Replacements in a minibinder against an ABC transporter ATP-binding protein

The binder covered a stretch of largely hydrophobic β-strands on the target, along with the helices and loops bordering them. The target was an ABC transporter ATP-binding protein from Pseudomonadota, possibly a single domain of it. The binder, 67 residues long, met this surface with two strands, two helices and several loops.

Target sequence: ALRVQMRLELIKLHKQLNATMIYVTHDQTEAMTMADRIVVLNHGEVEQIGSPLELYRTPRNRFVAGFIGSPKMNFLDVRVLRKHEAGVTIELPGGASLDVPCNGDAIEPDQKLVLGVRPEHLSESANSDTDSALAGEVMVIEHLGSETLLHVRLADERVIQVKGSGESAAMEGQPIKPGFSKRHVHLFRQDGMALERKQPVADAMRVN

Starting binder: GPGVPIVVQNKSGKNIIVLLPDELDQRVARRLAEKGEFELKVTPDTTVDEIIDQVVELIREARAELQ

A model of the two together, with the target as the first chain:
């Protein structure tokens, strides 16, 4: 309680004085709630500089993608089936294909990439926003009160985390097909660098 | 853990967070703060990017001295 009040007082003082404040921390919650600009510095090197929203939505690399956000982003090994002007087509665990809007200029067919999708962007079942799904089996269920965290084993034996409602009826051993929108898919090269994502214009216009 | 605030006067008025996932970077930053060695060269016209560059360089140099 005192630490929360202290952070609020610092934010208020900064705005009153129109002064720049630099706050050095290891706590991403503080960074995400307080910052106009975040500098992620790892091993003395800048991983990314940006607003909280930029780091969350468009992480520059796999390190930032995994560090920002809780629980951590899910990472899956995928294979490029083909490239095209709008992006790439990948093969998901289980054999389904997915078109991902991105800059695929440096990407070649059969190349291995890493797919990232956040637990909060997976739904327990398909809905109107679902573009694809990851078939699997519920292994572990963590009941967290207002939400549930499902640990789902996929065909390639990878385990992903899926955020469900606090009233989820999921049971261990149950088949499940978590759904997601391709707008929430991130692609990373083996060296960790993100592919530039192409976002639908409609999302930008919905603000107004 | 407890963060380290550094307040500077410039025209930007921004809240800048330097997020340090690495334990060595954290120790270096805390030590610089405890010794009053976060010496930033700031004028009213100094940009946020220039301030960030100075902070990053101070941490990098202090890290190198410990290794």
């Amino acid at each position: 309680a005192l630490r929360v009040q202290m952070r609020l007082e610092l934010i208020k003082l900064h705005k009153q004085l129109n002064a720049t404040m630099i706050y050095v921390t290891h706590d991403q919650t503080e960074a995400m709630t307080m910052a106009d600009r975040i500098v992620v510095l790892n091993h003395g090197e800048v991983e990314q500089i940006g607003s909280p929203l930029e780091l969350y939505r468009t992480p520059r690399n796999r390190f930032v993608a995994g560090f920002i956000g809780s629980p951590k982003m899910n990472f899956l090994d995928v294979r490029v089936l083909r490239k095209h002007e709008a992006g790439v087509t990948i093969e998901l665990p289980g054999g389904a294909s997915l078109d991902v809007p991105c800059n695929g200029d440096a990407i070649e067919p059969d190349q291995k990439l890493v797919l990232g999708v956040r637990p909060e962007h997976l739904s327990e079942s398909a809905n109107s926003d679902t573009d694809s799904a990851l078939a699997g089996e519920v292994m572990v269920i963590e009941h967290l009160g207002s939400e549930t965290l499902l640990h789902v084993r996929l065909a390639d034996e990878r385990v992903i985390q899926v955020k469900g409602s606090g009233e989820s009826a999921a049971m261990e051993g149950q088949p499940i097909k978590p759904g997601f929108s391709k707008r929430h898919v991130h692609l990373f090269r083996q060296d960790g660098m993100a592919l530039e994502r192409k976002q639908p214009v409609a999302d930008a216009m919905r603000v107004n | 853990g407890p963060g380290v605030p550094i307040v500077v006067q410039n025209k930007s008025g921004k809240n800048i967070i330097v997020l340090l996932p690495d334990e060595l970077d954290q120790r270096v930053a805390r030590r610089l703060a405890e010794k009053g060695e976060f010496e930033l060269k700031v004028t009213p016209d100094t940009t946020v990017d220039e301030i960030i560059d100075q902070v990053v360089e101070l941490i990098r140099e202090a890290r190198a001295e410990l290794q």

All structures and effects were computed rather than measured, with each effect obtained by comparing the scores of predicted interfaces. Every variant was built on and compared with the template, meaning the best design up to that point.

1. L40F was predicted to be harmless. Binder position 40 lay in a loop that only grazed target Ile22, and the aromatic ring reached no further into the interface than leucine had. Nearby hydrogen bonds to target Thr20 were rearranged without net benefit. The starting design remained the template.

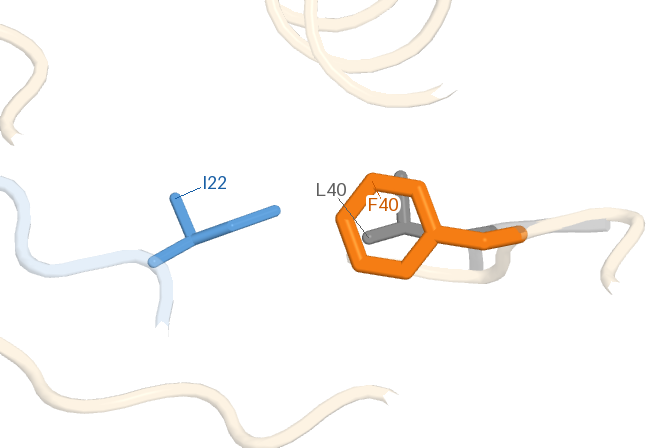
L40F beside target Ile22, with the old side chain in gray, the new one in orange and target residues in blue. Here and below, any dashes link polar atoms that lie close in one sampled model; the text goes by what most predictions agree on, which may be fewer bonds.

2. I17V made the modelled interaction stronger. In the binder's second strand, Ile17 had packed against target Tyr23, Ala31, Met34 and Ala35. Valine kept the alanine contacts and the backbone hydrogen bonds to target Arg37 and Val39, but drew back from Tyr23 and Met34. Lost contacts do not explain a gain, though a smaller β-branched residue may have sat more easily in a tight space. This variant became the template.

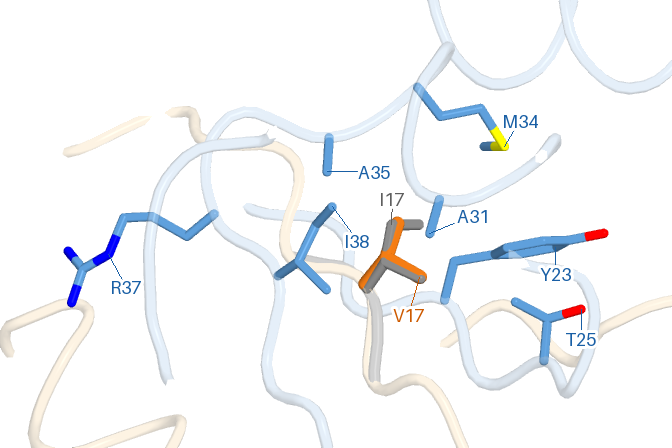
I17V among target Tyr23, Ala31, Met34, Ala35 and Arg37.

3. I51L left the score about level. Ile51, in the binder's second helix, had rested on target Ile22, and leucine reached both Ile22 and Thr20. Meanwhile binder Val8 lost its packing with target Ile22, and binder Ile16 with target Thr20. The hydrophobic contact seemed merely to have been redistributed, and the replacement was not kept.

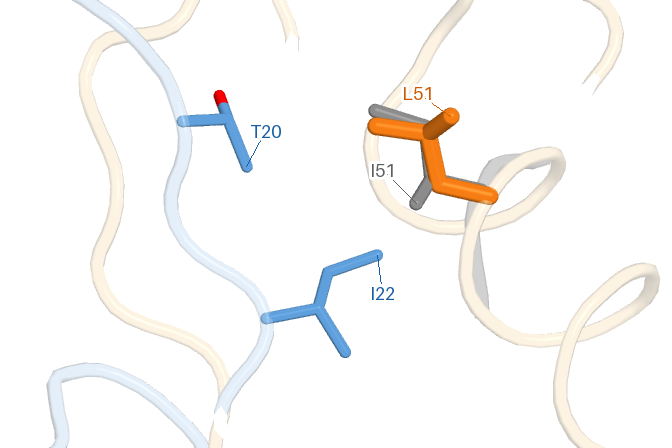
I51L with target Thr20 and Ile22.

4. P2G+L19V+D22S gave a poorer predicted binder. Leu19, in the binder's second strand, had filled a pocket lined by target Thr25, His26, Asp27, Gln28, Ala31, Ile38, Val40 and Phe67. Valine preserved the backbone pairing but packed only against His26 and Phe67. Binder Ser22 lacked the aspartate's hydrogen bond to target His43, while position 2 stayed peripheral. An underfilled pocket was a plausible cause, although the replacements were not separated. The template was unchanged.

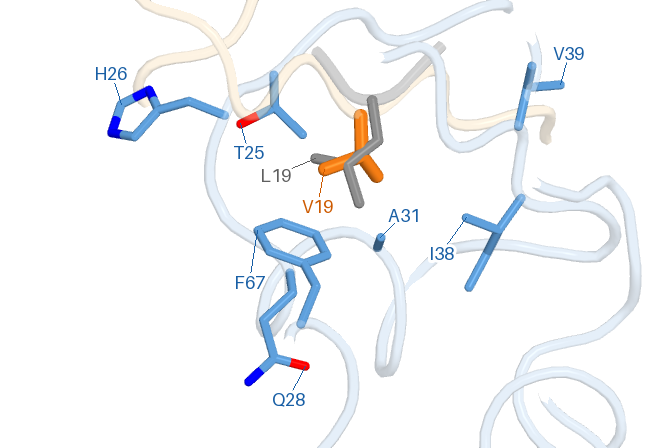
L19V with target Thr25, His26, Gln28, Ala31, Ile38 and Phe67.

5. V4S+P5Q+D22R was predicted to be very harmful. In the template's first strand, Val4 had paired with the backbone of target Val24 and Pro5 had lain against target Tyr23, while binder Asp22 had hydrogen-bonded to target His43. The variant could not be placed on the target with confidence, so its contacts were unknown. Either a more polar strand or the charge reversal might have been responsible, and all three replacements were dropped.

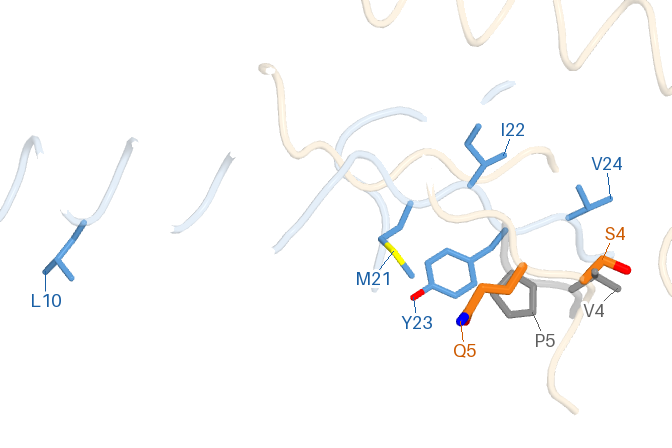
V4S+P5Q with target Leu10, Met21, Ile22, Tyr23 and Val24.

6. V7I+N15F was neither superior nor inferior by the score. Binder Ile7 gained contact with target Met21. At the start of the binder's second strand, Asn15 had touched target His14 and hydrogen-bonded to the backbone of target Met34. Phenylalanine gave up that bond and spread over target Leu10, Ile11, His14, Met21, Tyr23 and Met34. This patch could evidently accommodate a ring, but binder Val8 and Ile16 each lost some packing, perhaps offsetting any benefit. The template stood.

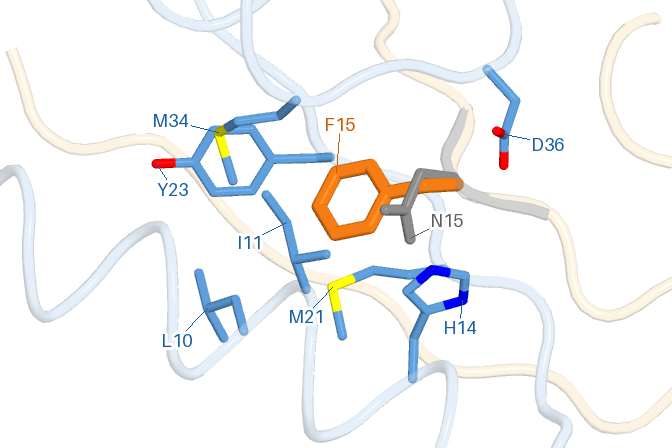
N15F against target Leu10, Ile11, His14, Met21, Tyr23 and Met34.

7. G3Y+V4I+L20Q made the modelled interaction much weaker. Binder Tyr3 leaned on target Tyr23 in place of the glycine's backbone hydrogen bond, and binder Ile4 no longer paired with target Val24. In the second strand, Gln20 retained the leucine's backbone bond to target Thr25 and its contact with target Leu41, but lost Val24. Disturbed strand pairing and a polar amide on a hydrophobic surface could both have contributed. The variant was set aside.

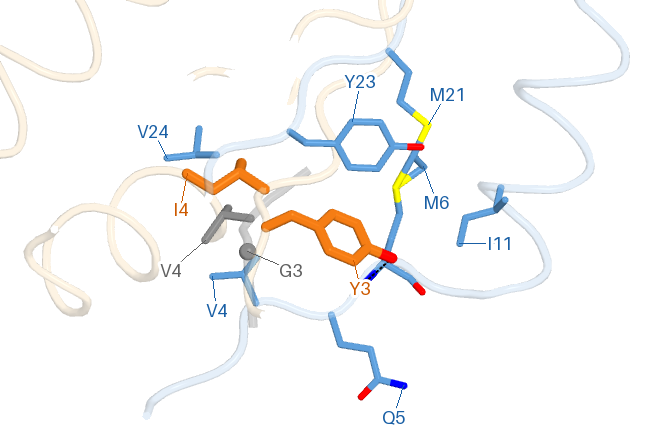
G3Y+V4I with target Val4, Gln5, Met6, Tyr23 and Val24.

8. G13T had no appreciable predicted effect. Gly13, in the loop leading into the binder's second strand, had made backbone hydrogen bonds to target His14 and Thr20. Threonine lost these and touched target Asn18, while binder Ser12 began pairing with target Thr20. The loop appeared able to trade one set of bonds for another. The template did not change.

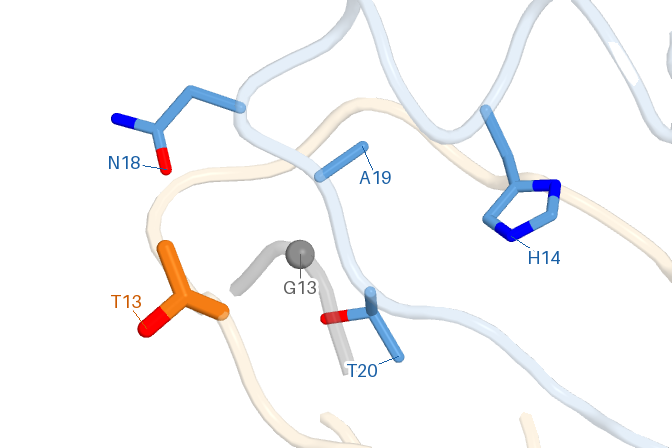
G13T near target His14, Asn18, Ala19 and Thr20.

9. L19R was far inferior by the score. No reliable bound arrangement emerged for this variant. Binder Leu19 had been enclosed by target residues including Ala31, Ile38 and Phe67, and a long, charged side chain was probably too costly to bury there. As a lone replacement, it showed directly that the prediction was sensitive to this position. Leucine was retained.

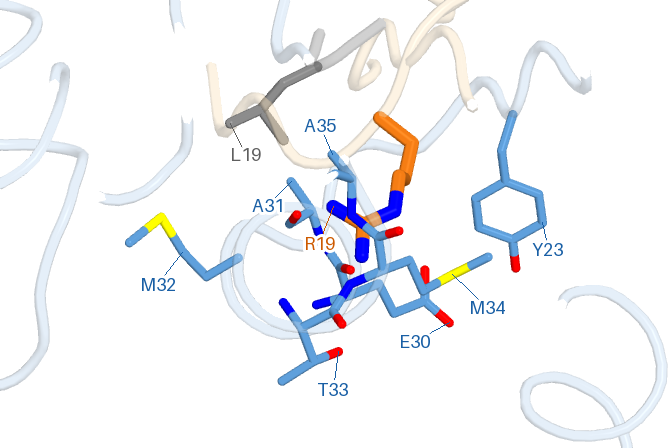
L19R, with the variant laid onto the earlier design's pose, near target Tyr23, Glu30, Ala31, Met34 and Ala35.

10. D25N produced a much poorer predicted binder. Asp25, in the binder's first helix, had hydrogen-bonded to the backbone of target His43 and Gly44. Asparagine made neither bond and lay against target His26 instead. Since the two side chains are close in size, the result suggested that the charged carboxylate mattered, probably as an acceptor for the backbone NH groups of that target loop. The template kept its aspartate.

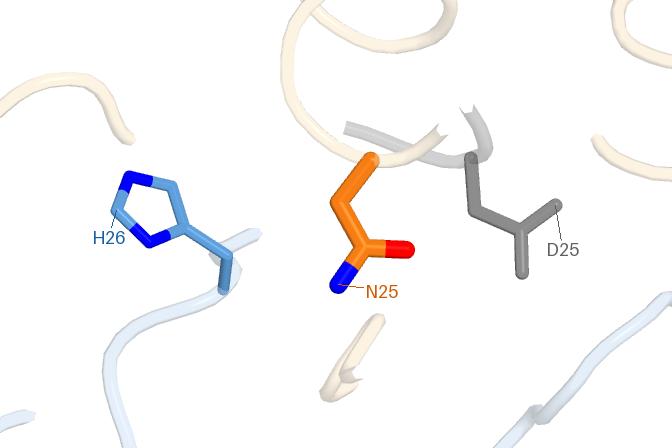
D25N beside target His26, with the old binder laid onto the new pose.

11. D25H was predicted to be harmful, though less so than the asparagine. Histidine likewise abandoned the backbone of target His43 and Gly44, but it hydrogen-bonded to target His26 as well as touching it, which may have been partial compensation. The salt bridge from binder Arg60 to target Glu45 also disappeared. Both replacements at this position pointed to a need for the carboxylate, and Asp25 stayed.

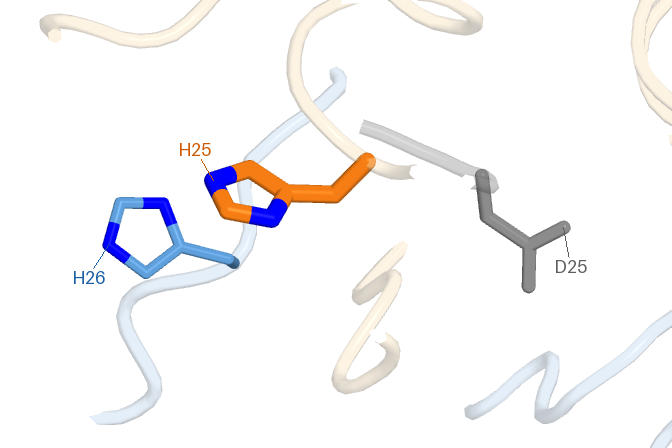
D25H beside target His26, with the old binder laid onto the new pose.

12. K14R+I16Y+A29G weakened the modelled interaction greatly. In the binder's second strand, Ile16 had packed against target Thr20 and Ile22. Tyrosine kept the backbone pairing and the Thr20 contact but exchanged Ile22 for target Arg37. Binder Arg14 lost a backbone bond to target Thr20, and Gly29 gave up a marginal contact with target Val24. The ring may have fitted poorly, or glycine may have loosened the binder's first helix. None of the three was carried forward.

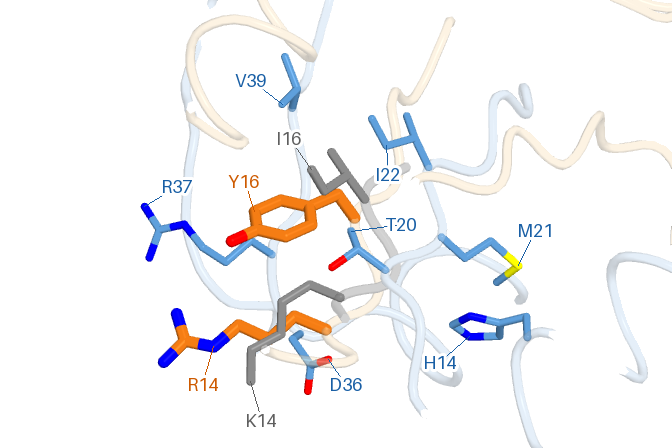
I16Y+K14R with target Thr20, Met21, Ile22, Asp36 and Arg37.

13. G13K+K14D+N15I was superior by the score. Binder Lys13 kept the backbone bond to target His14 and added a hydrogen bond to target Asn18. Binder Ile15 kept the backbone pairing with target Asp36 and Arg37 and packed against target His14, Met21, Met34 and Ala35, a largely nonpolar patch that plausibly suited it. Binder Asp14 sat close to the like charge of target Asp36, so it may have been tolerated rather than useful. Credit could not be divided, and all three entered the template.

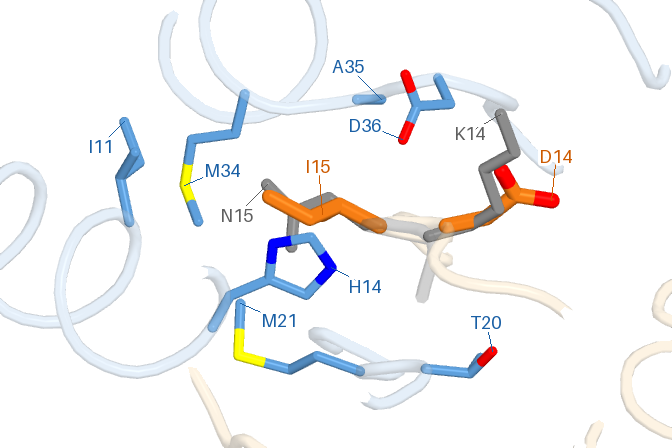
N15I+K14D with target His14, Met21, Met34, Ala35 and Asp36.

14. V8A+P21S was predicted to be helpful. Just beyond the binder's second strand, Pro21 had packed against target Val40, Phe63 and Phe67. Serine kept the phenylalanine contacts and added hydrogen bonds to the backbone of target Leu41 and to target Asn42. Unlike proline, serine has a backbone NH, which probably let the strand pairing extend. Binder Ala8 still paired with target Thr20 but lost the valine's packing on target Thr20 and Ile22. Serine seemed the likelier contributor, though it was not tested alone. Both replacements joined the template.

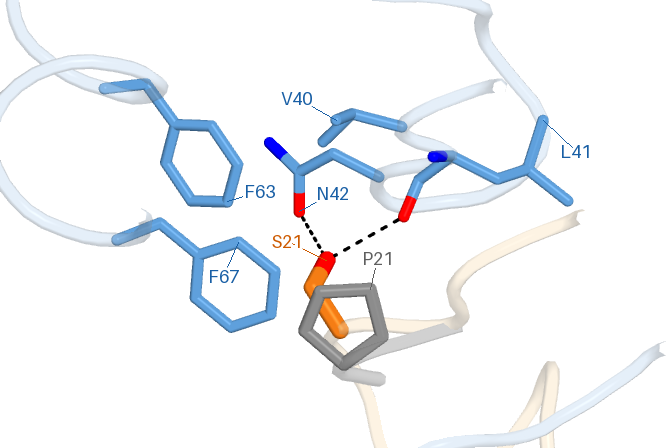
P21S with target Val40, Leu41, Asn42, Phe63 and Phe67.

15. V7I+E61K left the modelled interaction essentially as it was. Position 7, in the binder's first strand, switched its contact from target Leu17 to target Met21, apparently an even trade. Position 61, in the second helix, had no persistent contact with the target whichever charge it carried. The template was retained.

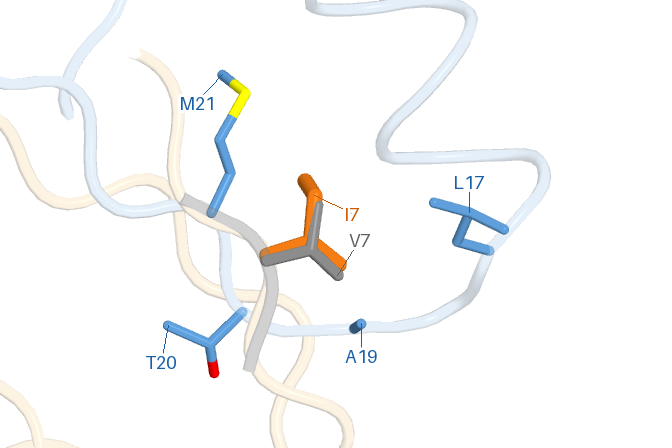
V7I near target Leu17, Ala19, Thr20 and Met21.

16. I16S yielded a poorer predicted binder. In the template, Ile16 had paired with the backbone of target Met21 and Tyr23 and packed against target Ile22 and Arg37. With serine the binder shifted, and Ser16 took over the pairing with target Asp36 and Arg37 previously made by binder Ile15. It also formed polar bonds to target Met34 and Asp36. The branched hydrophobic side chain had probably helped hold the strand in register, and it stayed in the template.

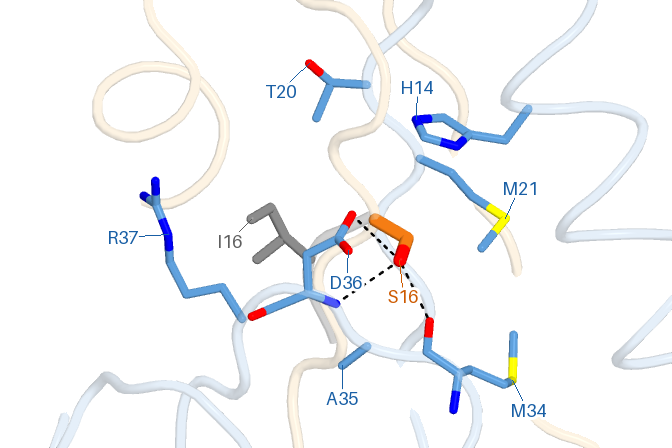
I16S with target Thr20, Met21, Met34, Asp36 and Arg37.

17. S21D+D49S was inferior by the score. Binder Asp21 kept the backbone pairing with target Leu41 and reached the backbone of target His43, but lost the serine's other bonds to target Leu41 and Asn42. Binder Asp22 and Asp25 both lost their bonds to the His43 backbone, perhaps through crowding of negative charge. In the second helix, Ser49 gave up the salt bridge to target Arg37. Either replacement could have caused the decline, and neither was kept.

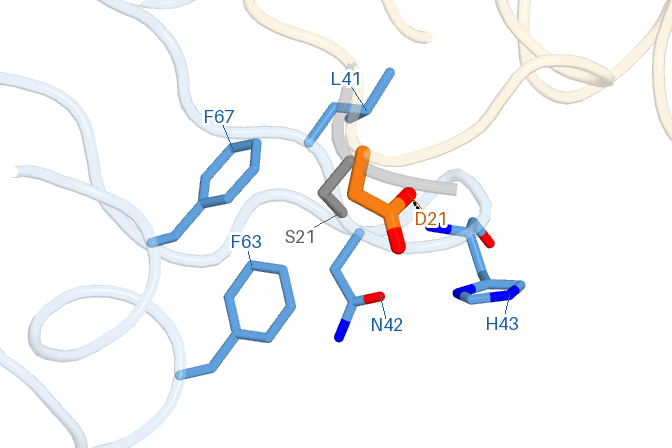
S21D with target Leu41, Asn42, His43, Phe63 and Phe67.

The best design overall was variant 14, carrying V8A+G13K+K14D+N15I+I17V+P21S. It was a far better predicted binder than the starting design, and its interface was modelled with confidence.

Final binder: GPGVPIVAQNKSKDIIVVLLSDELDQRVARRLAEKGEFELKVTPDTTVDEIIDQVVELIREARAELQ

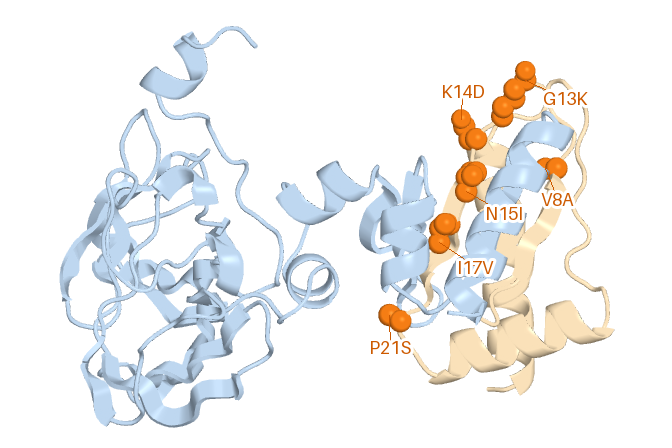
The final complex, with the target in pale blue, the binder in pale orange and the side chains that differ from the start as orange spheres.

For this target, the predictions favored a binder strand, around positions 15 to 20, that paired on one side with target Met21, Tyr23 and Thr25 and on the other with target Arg37, Val39 and Leu41. Its preferred side chains were aliphatic and matched to the available space: isoleucine at 16, valine rather than isoleucine at 17, and leucine in the pocket at 19. Isoleucine at 15 and serine at 21 each arrived with other replacements in an improved variant, while leucine at 20 was never bettered. Among polar groups, the clearest preference was for aspartate at binder position 25, facing the backbone of target His43 and Gly44. The best design also kept its first strand paired with target Thr20, Ile22 and Val24, along with salt bridges from binder Asp49 to target Arg37 and from binder Arg60 to target Glu45.

The predictions disfavored arginine at binder position 19, serine at 16, and asparagine or histidine at 25. On the weaker evidence of combined replacements, they also argued against shrinking Leu19, placing a ring at 16 or a polar group at 20, altering positions 3 to 5, and removing Asp22 or Asp49. The replacements tried at binder positions 7, 40, 51 and 61 made little difference, and added contacts did not by themselves make a better predicted binder.